# Designing an antibody Fv against a DsrE family protein

The target is a DsrE family protein from Gammaproteobacteria: MHIAIATTWGPTDTTRATLPFLHARAAREQGDSVTLMLLHDAVLLANGDTAQDIVAFGPPPLGPIFDELAADPQVDVVVCTPCVKVRRIAEGDLHANTRLGTLGDFHRAIRENNATVANYG

Starting Fv, numbered sequentially along each chain: VH: EVQLVESGGGLVQPGGSLRLSCAASGFKIKHSLIHWVRQAPGKGLEWVARILTRSGSTRYADSVKGRFTISADTSKNTAYLQMNSLRAEDTAVYYCSRLSHTNSNRGPVWGQGTLVTVSS VL: DIQMTQSPSSLSASVGDRVTITCRASQDISKYLAWYQQKPGKAPKLLIYSATRLLSGVPSRFSGSRSGTDFTLTISSLQPEDFATYYCQQHYSYLFTFGQGTKVEIK

Here is the predicted structure of the unmutated complex.
Amino acid sequence: MHIAIATTWGPTDTTRATLPFLHARAAREQGDSVTLMLLHDAVLLANGDTAQDIVAFGPPPLGPIFDELAADPQVDVVVCTPCVKVRRIAEGDLHANTRLGTLGDFHRAIRENNATVANYG
Amino acid sequence: EVQLVESGGGLVQPGGSLRLSCAASGFKIKHSLIHWVRQAPGKGLEWVARILTRSGSTRYADSVKGRFTISADTSKNTAYLQMNSLRAEDTAVYYCSRLSHTNSNRGPVWGQGTLVTVSS
Amino acid sequence: DIQMTQSPSSLSASVGDRVTITCRASQDISKYLAWYQQKPGKAPKLLIYSATRLLSGVPSRFSGSRSGTDFTLTISSLQPEDFATYYCQQHYSYLFTFGQGTKVEIK
Repeated sequence: MHIAIATTWGPTDTTRATLPFLHARAAREQGDSVTLMLLHDAVLLANGDTAQDIVAFGPPPLGPIFDELAADPQVDVVVCTPCVKVRRIAEGDLHANTRLGTLGDFHRAIRENNATVANYG
Repeated sequence: EVQLVESGGGLVQPGGSLRLSCAASGFKIKHSLIHWVRQAPGKGLEWVARILTRSGSTRYADSVKGRFTISADTSKNTAYLQMNSLRAEDTAVYYCSRLSHTNSNRGPVWGQGTLVTVSS
Repeated sequence: DIQMTQSPSSLSASVGDRVTITCRASQDISKYLAWYQQKPGKAPKLLIYSATRLLSGVPSRFSGSRSGTDFTLTISSLQPEDFATYYCQQHYSYLFTFGQGTKVEIK
């Protein structure tokens, strides 16, 4: 099965920033493939070491979870192109195993994979 | 410009050891997934190992598990492949690479390769 | 391990020919297949990822397709620079595997 997860939560809410990644990891542990779309402030999590500084009340630290998901060949992490550009994030500073894309790419992933959708908005 | 440069290859006897280096320039390996891929003379490509450089998380092909160790030193922007208990079938050109299964619009980066010859 | 079986192992063709190379996976790998080109003495070059997606800067004469566990690389009109060895590679599992290669030679 495939799950498409969209999130808008960045560093200002460490718990909400972490939850979509925990959901993605749980899906992977159960054998499902994942598309994870980072929108709005969530694109900051892919910038440099930002995710390494996210330690929420309760959840495990985000950094190692993000690194492991990005290395997973059945996880597709899509970072919103216009969101990156407006925040002046250099492509070279993005996490290496993420790709730039749009909501069009996310919707295509939903259709092509017959995905279940979760929104952290 | 983005580059990977391998070094440390050479001639070694069976049972011997070598350490390969993969020096990166133009990007920081701590944001990357680094792979080693080898190619025996006249043969195809064989994936060997990968490291998630920030965490040190590793994976190995069964053919090298227990004998090879991939590592990284992010302060030197360099990855390594420690090869122990070498066998004749380990003879190959060893490439390091920044491969990604989904990072297509940022492209993979490959080094030029370094030759390891395991022979008496 | 997921085994990738390429065919043919070699072929001869002329400039302008349509060339087709196939790769079969030993199990379902979804769309997670890449195609590489390698010239002698050079590192491999990625052409196609996710079965059908052309890497930026790769000529449009290259295309990929999938039918179940069978994958195809097509060169619509072979050019002189296309004489090389081509490899498929699954990126479905952590234990990446390559096909044995297909050498495309001048006829």

All structures and binding changes here come from calculation, not experiment.

## Variant 1

Heavy-chain R106 hydrogen-bonds to the target's backbone at L94, H95 and T98. What happens with heavy-chain R106→K, S32→R and N103→T plus light-chain F96→L, the last three at marginal contacts?

Predicted affinity decreases, so the starting design remains the template. No reliable pose emerges. Lysine may not reproduce arginine's hydrogen bonds, but any of the mutations could be responsible.

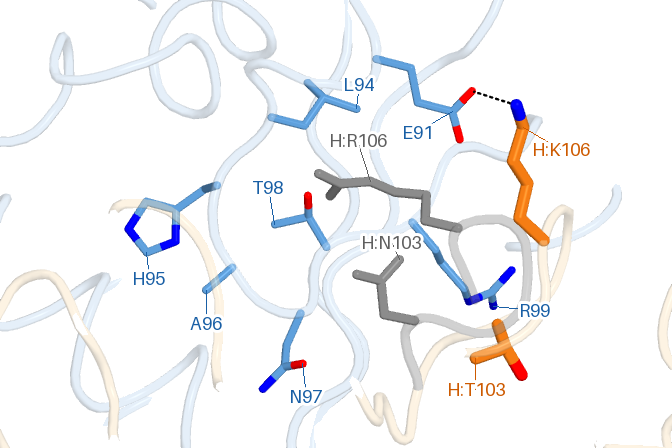
Heavy-chain R106→K and N103→T near target L94, H95 and T98, with old side chains gray, new ones orange and target residues blue. Dashes in these pictures mark polar contacts in a single prediction; the text goes by what most predictions agree on, which may be fewer bonds.

## Variant 2

Heavy-chain H101 hydrogen-bonds to the target's backbone around P73, where light-chain Y94 also packs. How do heavy-chain H101→L and L99→R fare with light-chain Y32→N and Y94→T?

The calculation strongly disfavors them and finds no convincing pose. Leucine cannot form side-chain hydrogen bonds, one possible cause among several.

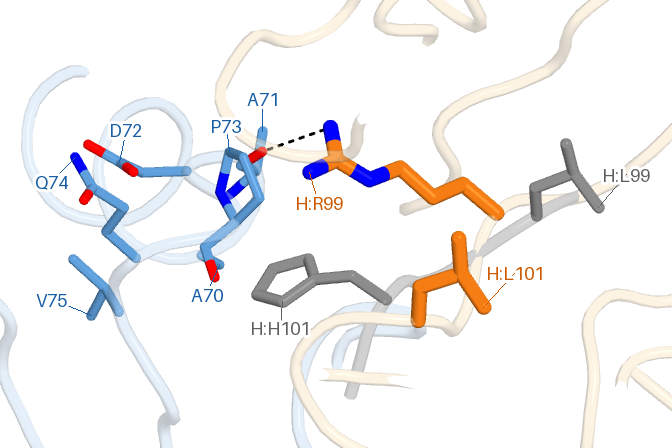
Heavy-chain H101→L and L99→R near target A70 to V75.

## Variant 3

Heavy-chain R54, in CDR-H2, forms salt bridges with target D49 and D67. What does R54→S do alone?

It is expected to hurt, and the pose becomes uncertain. Short, neutral serine presumably cannot bridge the two carboxylates.

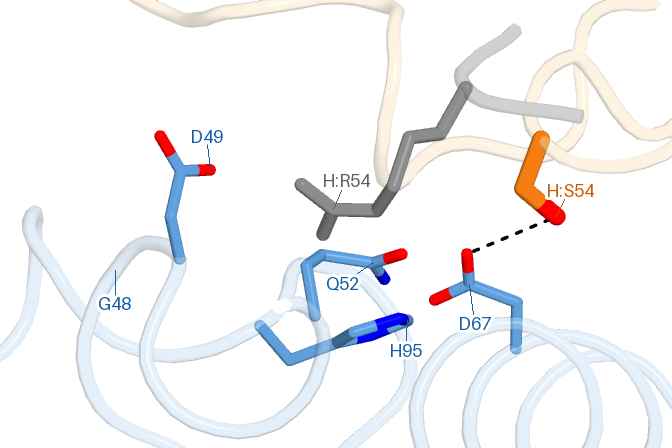
Heavy-chain R54→S near target D49, Q52 and D67.

## Variant 4

In heavy-chain CDR-H3, S100 hydrogen-bonds to target N97, T102 lies against target D76, and R106 grips the target's backbone. What follows from S100→R, T102→I, N103→W and R106→M?

This is a much poorer predicted binder, without a dependable pose. Bulky, mostly hydrophobic replacements may suit this polar surface badly.

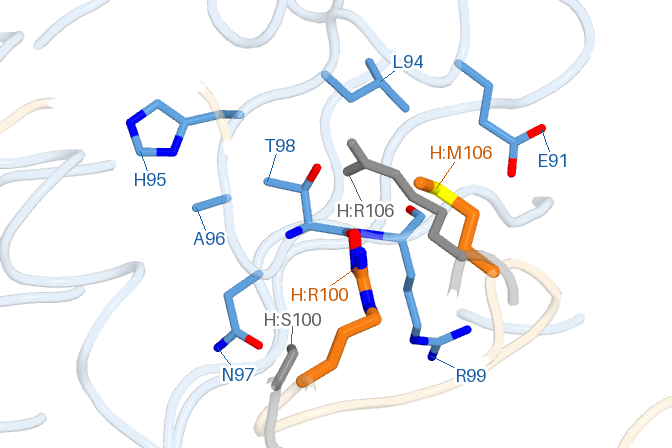
Heavy-chain R106→M and S100→R near target E91, N97 and T98.

## Variant 5

Heavy-chain H31 meets target G48 and A96, heavy-chain S100 bonds to target N97, and light-chain Y94 rests on target D72 and P73. How do heavy-chain H31→Y, S32→A and S100→P perform with light-chain Y94→T?

Predicted affinity increases, and this becomes the template. Heavy-chain Y31 keeps the backbone bond to target A96 and also reaches target D93, while light-chain T94 still touches target P73. The larger ring at 31 may offset lost hydrogen bonds from heavy-chain 100 and H101, though no mutation is isolated.

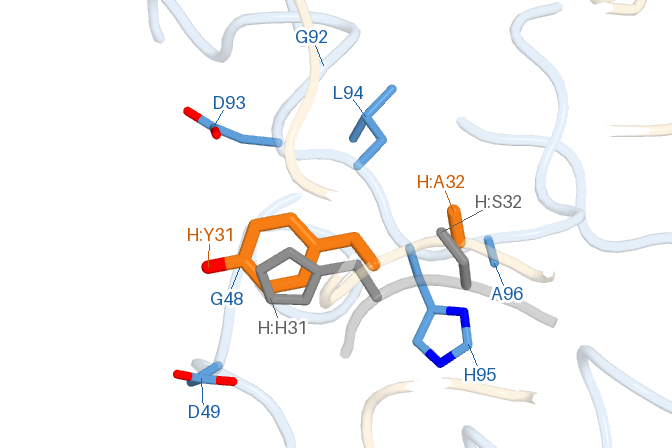
Heavy-chain H31→Y and S32→A near target G48, D93 and A96.

## Variant 6

Heavy-chain R106 now pairs with target E91 and bonds to target H95 and T98. What about heavy-chain R106→G with T53→P, T102→S and G107→L, at positions making little or no contact?

The calculation favors the set, which becomes the template. Position 106 loses its contacts, while heavy-chain S55 gains packing against target D67. The arginine is therefore dispensable here. Contacts hardly explain the gain, which may reflect altered loop shapes.

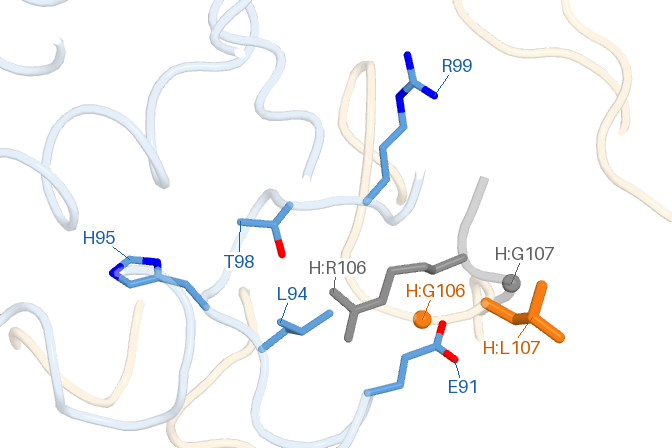
Heavy-chain R106→G and G107→L near target E91, H95 and T98.

## Variant 7

Heavy-chain Y31 covers target G48 and D93, while heavy-chain L33 and S55 meet target A71 and D67, respectively. What do heavy-chain Y31→S, L33→Y, S55→I and S102→Q do?

They are predicted to be very harmful, leaving no trustworthy pose. Losing the ring at 31 while enlarging the other three may spoil the fit.

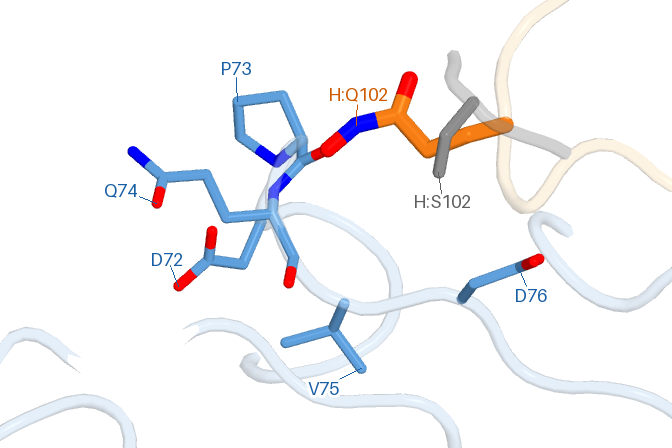
Heavy-chain S102→Q near target P73, V75 and D76.

## Variant 8

Heavy-chain L52 packs against target D67, and light-chain Y32 against target Q74. How do heavy-chain R50→Q, L52→I and S102→G fare with light-chain Y32→I?

Predicted affinity decreases sharply. The pose shifts: heavy-chain I52 meets target A71 instead, heavy-chain S55 leaves target D67, and light-chain I32 only grazes target Q74. Side-chain shape, beyond hydrophobicity, may matter here.

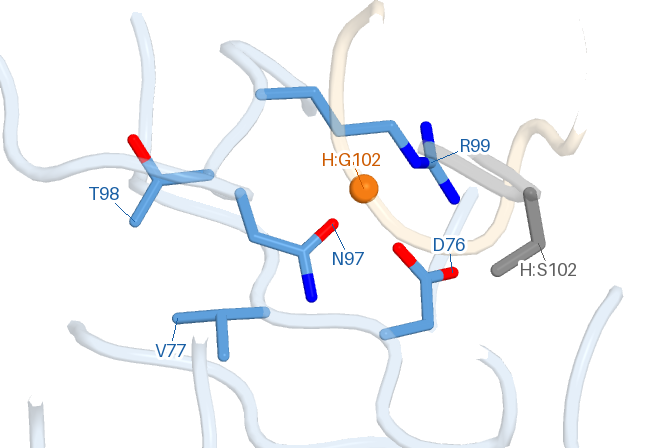
Heavy-chain S102→G near target N97, T98 and R99, with the old binder laid onto the new pose.

## Variant 9

Heavy-chain Y31 and R54 both contact target G48, and R54 bridges target D49 and D67. What is the effect of Y31→L with R54→Y?

The pair is strongly disfavored by the calculation, and no clear pose results. Lost positive charge is a likely contributor, consistent with variant 3.

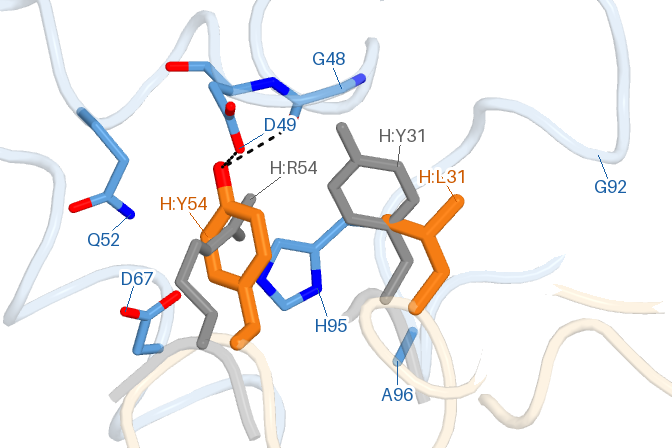
Heavy-chain R54→Y and Y31→L near target G48, D49 and D67.

## Variant 10

Heavy-chain H101 lies against target A71 to P73 and N97, with heavy-chain L33 also on target A71. What comes of heavy-chain A32→S, L33→I, H101→R and S104→L?

The result is a poorer predicted binder. Heavy-chain R101 gains a salt bridge to target E91, but light-chain T94 leaves target P73 and heavy-chain I33 packs only lightly. The rearrangement may cost more than the new bonds return.

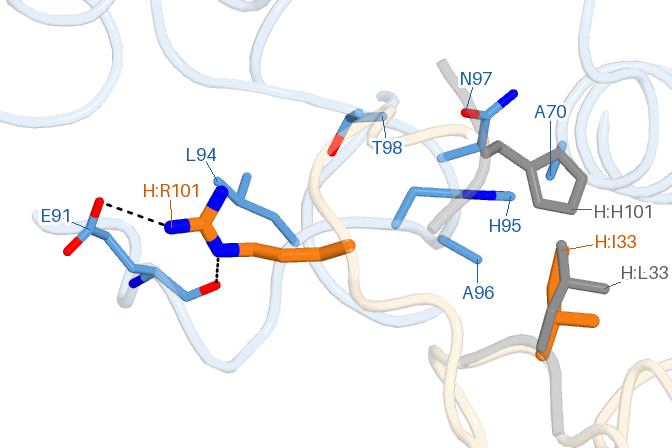
Heavy-chain H101→R and L33→I near target A70, E91 and T98, with the old binder laid onto the new pose.

## Variant 11

Heavy-chain L52 and R54 both contact target D67. How does L52→P combine with R54→Y?

They are expected to hurt badly, and no pose is credible. The salt-bridging charge is gone again, and proline may also distort CDR-H2.

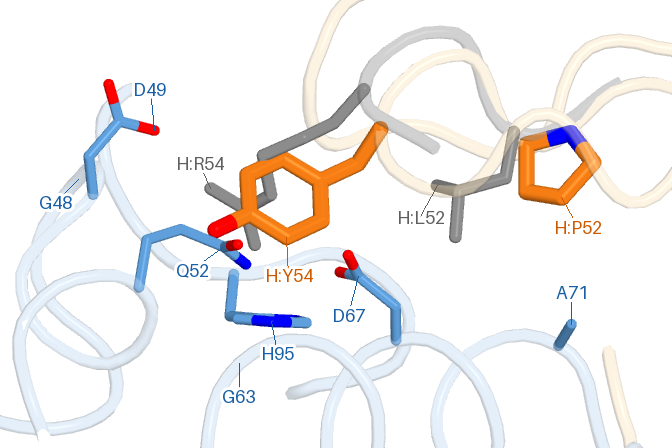
Heavy-chain R54→Y and L52→P near target D49 and D67, with the variant laid onto the template's pose.

## Variant 12

Heavy-chain L99 and P108 flank CDR-H3 without lasting target contacts. What happens with L99→G and P108→G?

This better predicted binder becomes the template. Neither glycine engages the target, but heavy-chain P100 gains a backbone bond to target N97, and heavy-chain Y31 reaches target D49. Heavy-chain H101 leaves target P73 and N97. Added flexibility may let the loop settle differently.

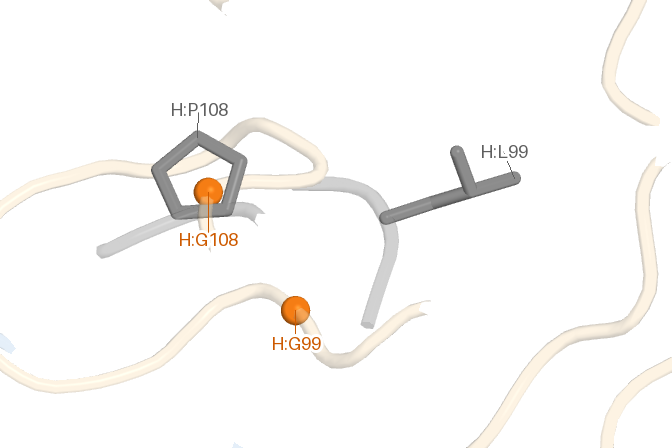
Heavy-chain L99→G and P108→G, with no target residue close enough to draw.

## Variant 13

Heavy-chain S102 now hydrogen-bonds to target E91 and pairs with the backbone of target T98 and L100. Light-chain T94 touches target P73. What about heavy-chain S57→R and S102→D with light-chain S93→R and T94→S?

Predicted affinity decreases steeply, and the pose is unresolved. Aspartate beside target E91 could be repelled, though the other mutations may contribute.

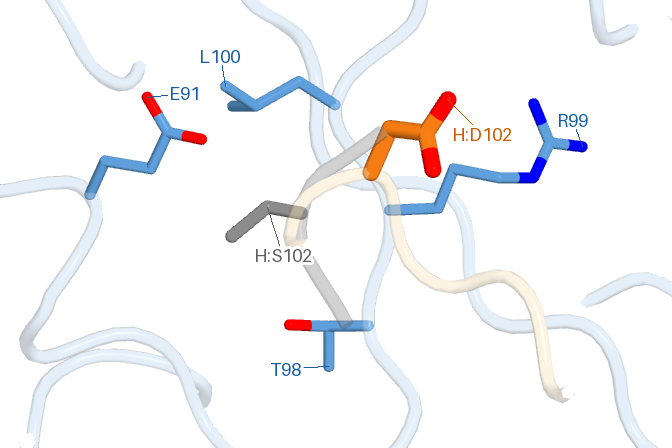
Heavy-chain S102→D near target E91, T98 and L100, with the variant laid onto the template's pose.

## Variant 14

Heavy-chain S102 bonds to target E91, while heavy-chain N105 brushes target D76 and R99. How do heavy-chain S102→G and N105→E fare with light-chain S30→N and S93→T?

The calculation disfavors them. Heavy-chain G102 keeps only the bond to target T98. Heavy-chain E105 pairs with target R99 but sits near target D76, so repulsion may cancel that benefit.

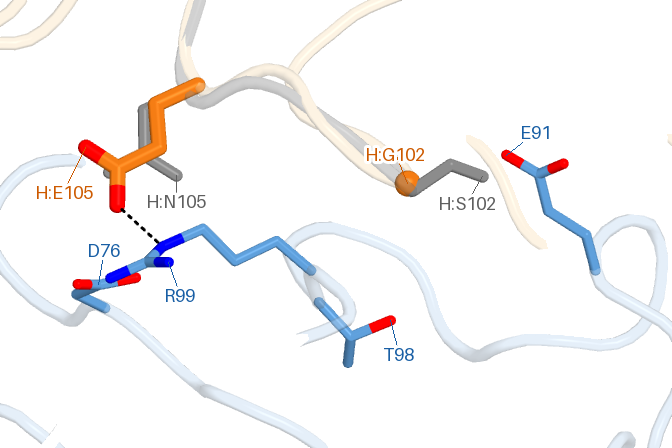
Heavy-chain S102→G and N105→E near target D76, E91 and R99.

## Variant 15

Heavy-chain S104 only skims target R99. What does S104→N do?

It is predicted to be harmful. The asparagine finds no lasting partner, and heavy-chain S102 loses its backbone bond to target L100, suggesting that position 104 helps shape the loop.

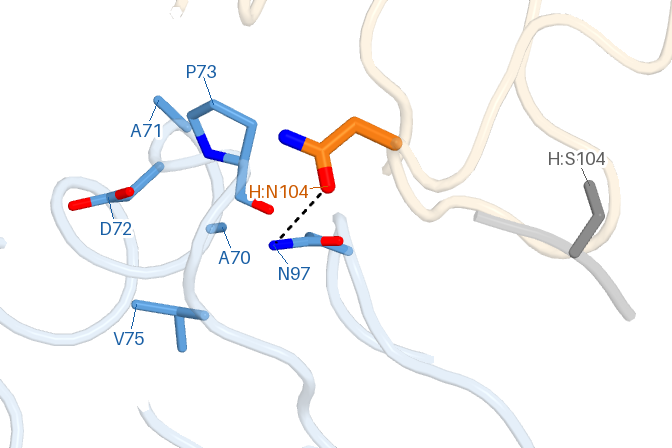
Heavy-chain S104→N with target A70 to P73 and N97, with the old binder laid onto the new pose.

## Variant 16

Light-chain K31, in CDR-L1, makes slight contact with target N113. What does K31→N do?

It is expected to help and is kept. The asparagine hydrogen-bonds to target E112, perhaps because its shorter side chain is better placed than the flexible lysine.

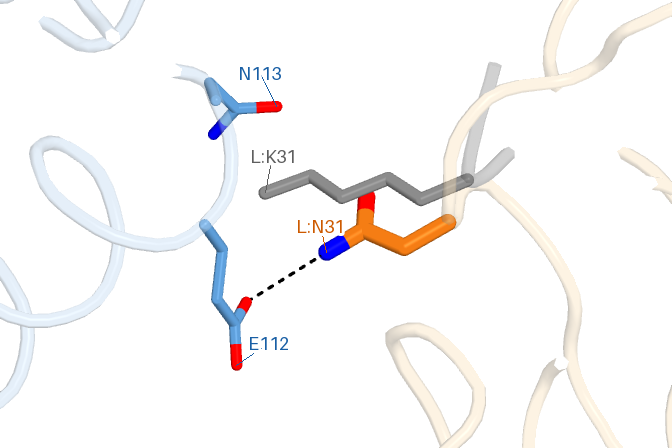
Light-chain K31→N near target E112 and N113.

## What the predictions favor

The best design carries the mutations of variants 5, 6, 12 and 16. It has a confidently modelled interface and is a far better predicted binder than the start: VH: EVQLVESGGGLVQPGGSLRLSCAASGFKIKYALIHWVRQAPGKGLEWVARILPRSGSTRYADSVKGRFTISADTSKNTAYLQMNSLRAEDTAVYYCSRGPHSNSNGLGVWGQGTLVTVSS VL: DIQMTQSPSSLSASVGDRVTITCRASQDISNYLAWYQQKPGKAPKLLIYSATRLLSGVPSRFSGSRSGTDFTLTISSLQPEDFATYYCQQHYSTLFTFGQGTKVEIK

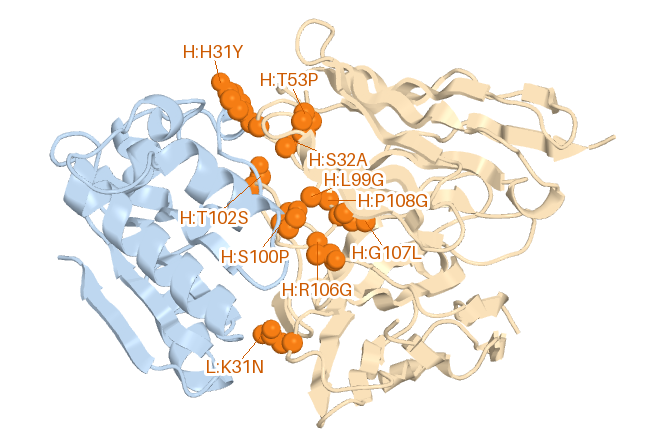
The final complex, with the target pale blue, the binder pale orange and mutated side chains as orange spheres.

The predictions favor positive charge at the target's acidic D49 and D67, supplied by heavy-chain R54 and supported at D49 by heavy-chain K30. Nearby, heavy-chain Y31 spreads its ring over target G48, D49 and D93, and heavy-chain L52 and S55 pack against target D67.

In heavy-chain CDR-H3, they favor glycines at 99 and 108 and small polar residues at 102 and 104. P100 and S102 pair with the target's backbone at N97, T98 and L100, while S102 and N103 hydrogen-bond to target E91.

Light-chain Y32, Y92 and T94 cover target P73 and Q74, and light-chain N31 offers an amide to target E112.

The clearest things to avoid are removing the charge of heavy-chain R54 and replacing heavy-chain S104 with asparagine. Evidence from combined mutations also argues against shrinking heavy-chain Y31, crowding CDR-H3, or placing acidic side chains beside target E91 or D76.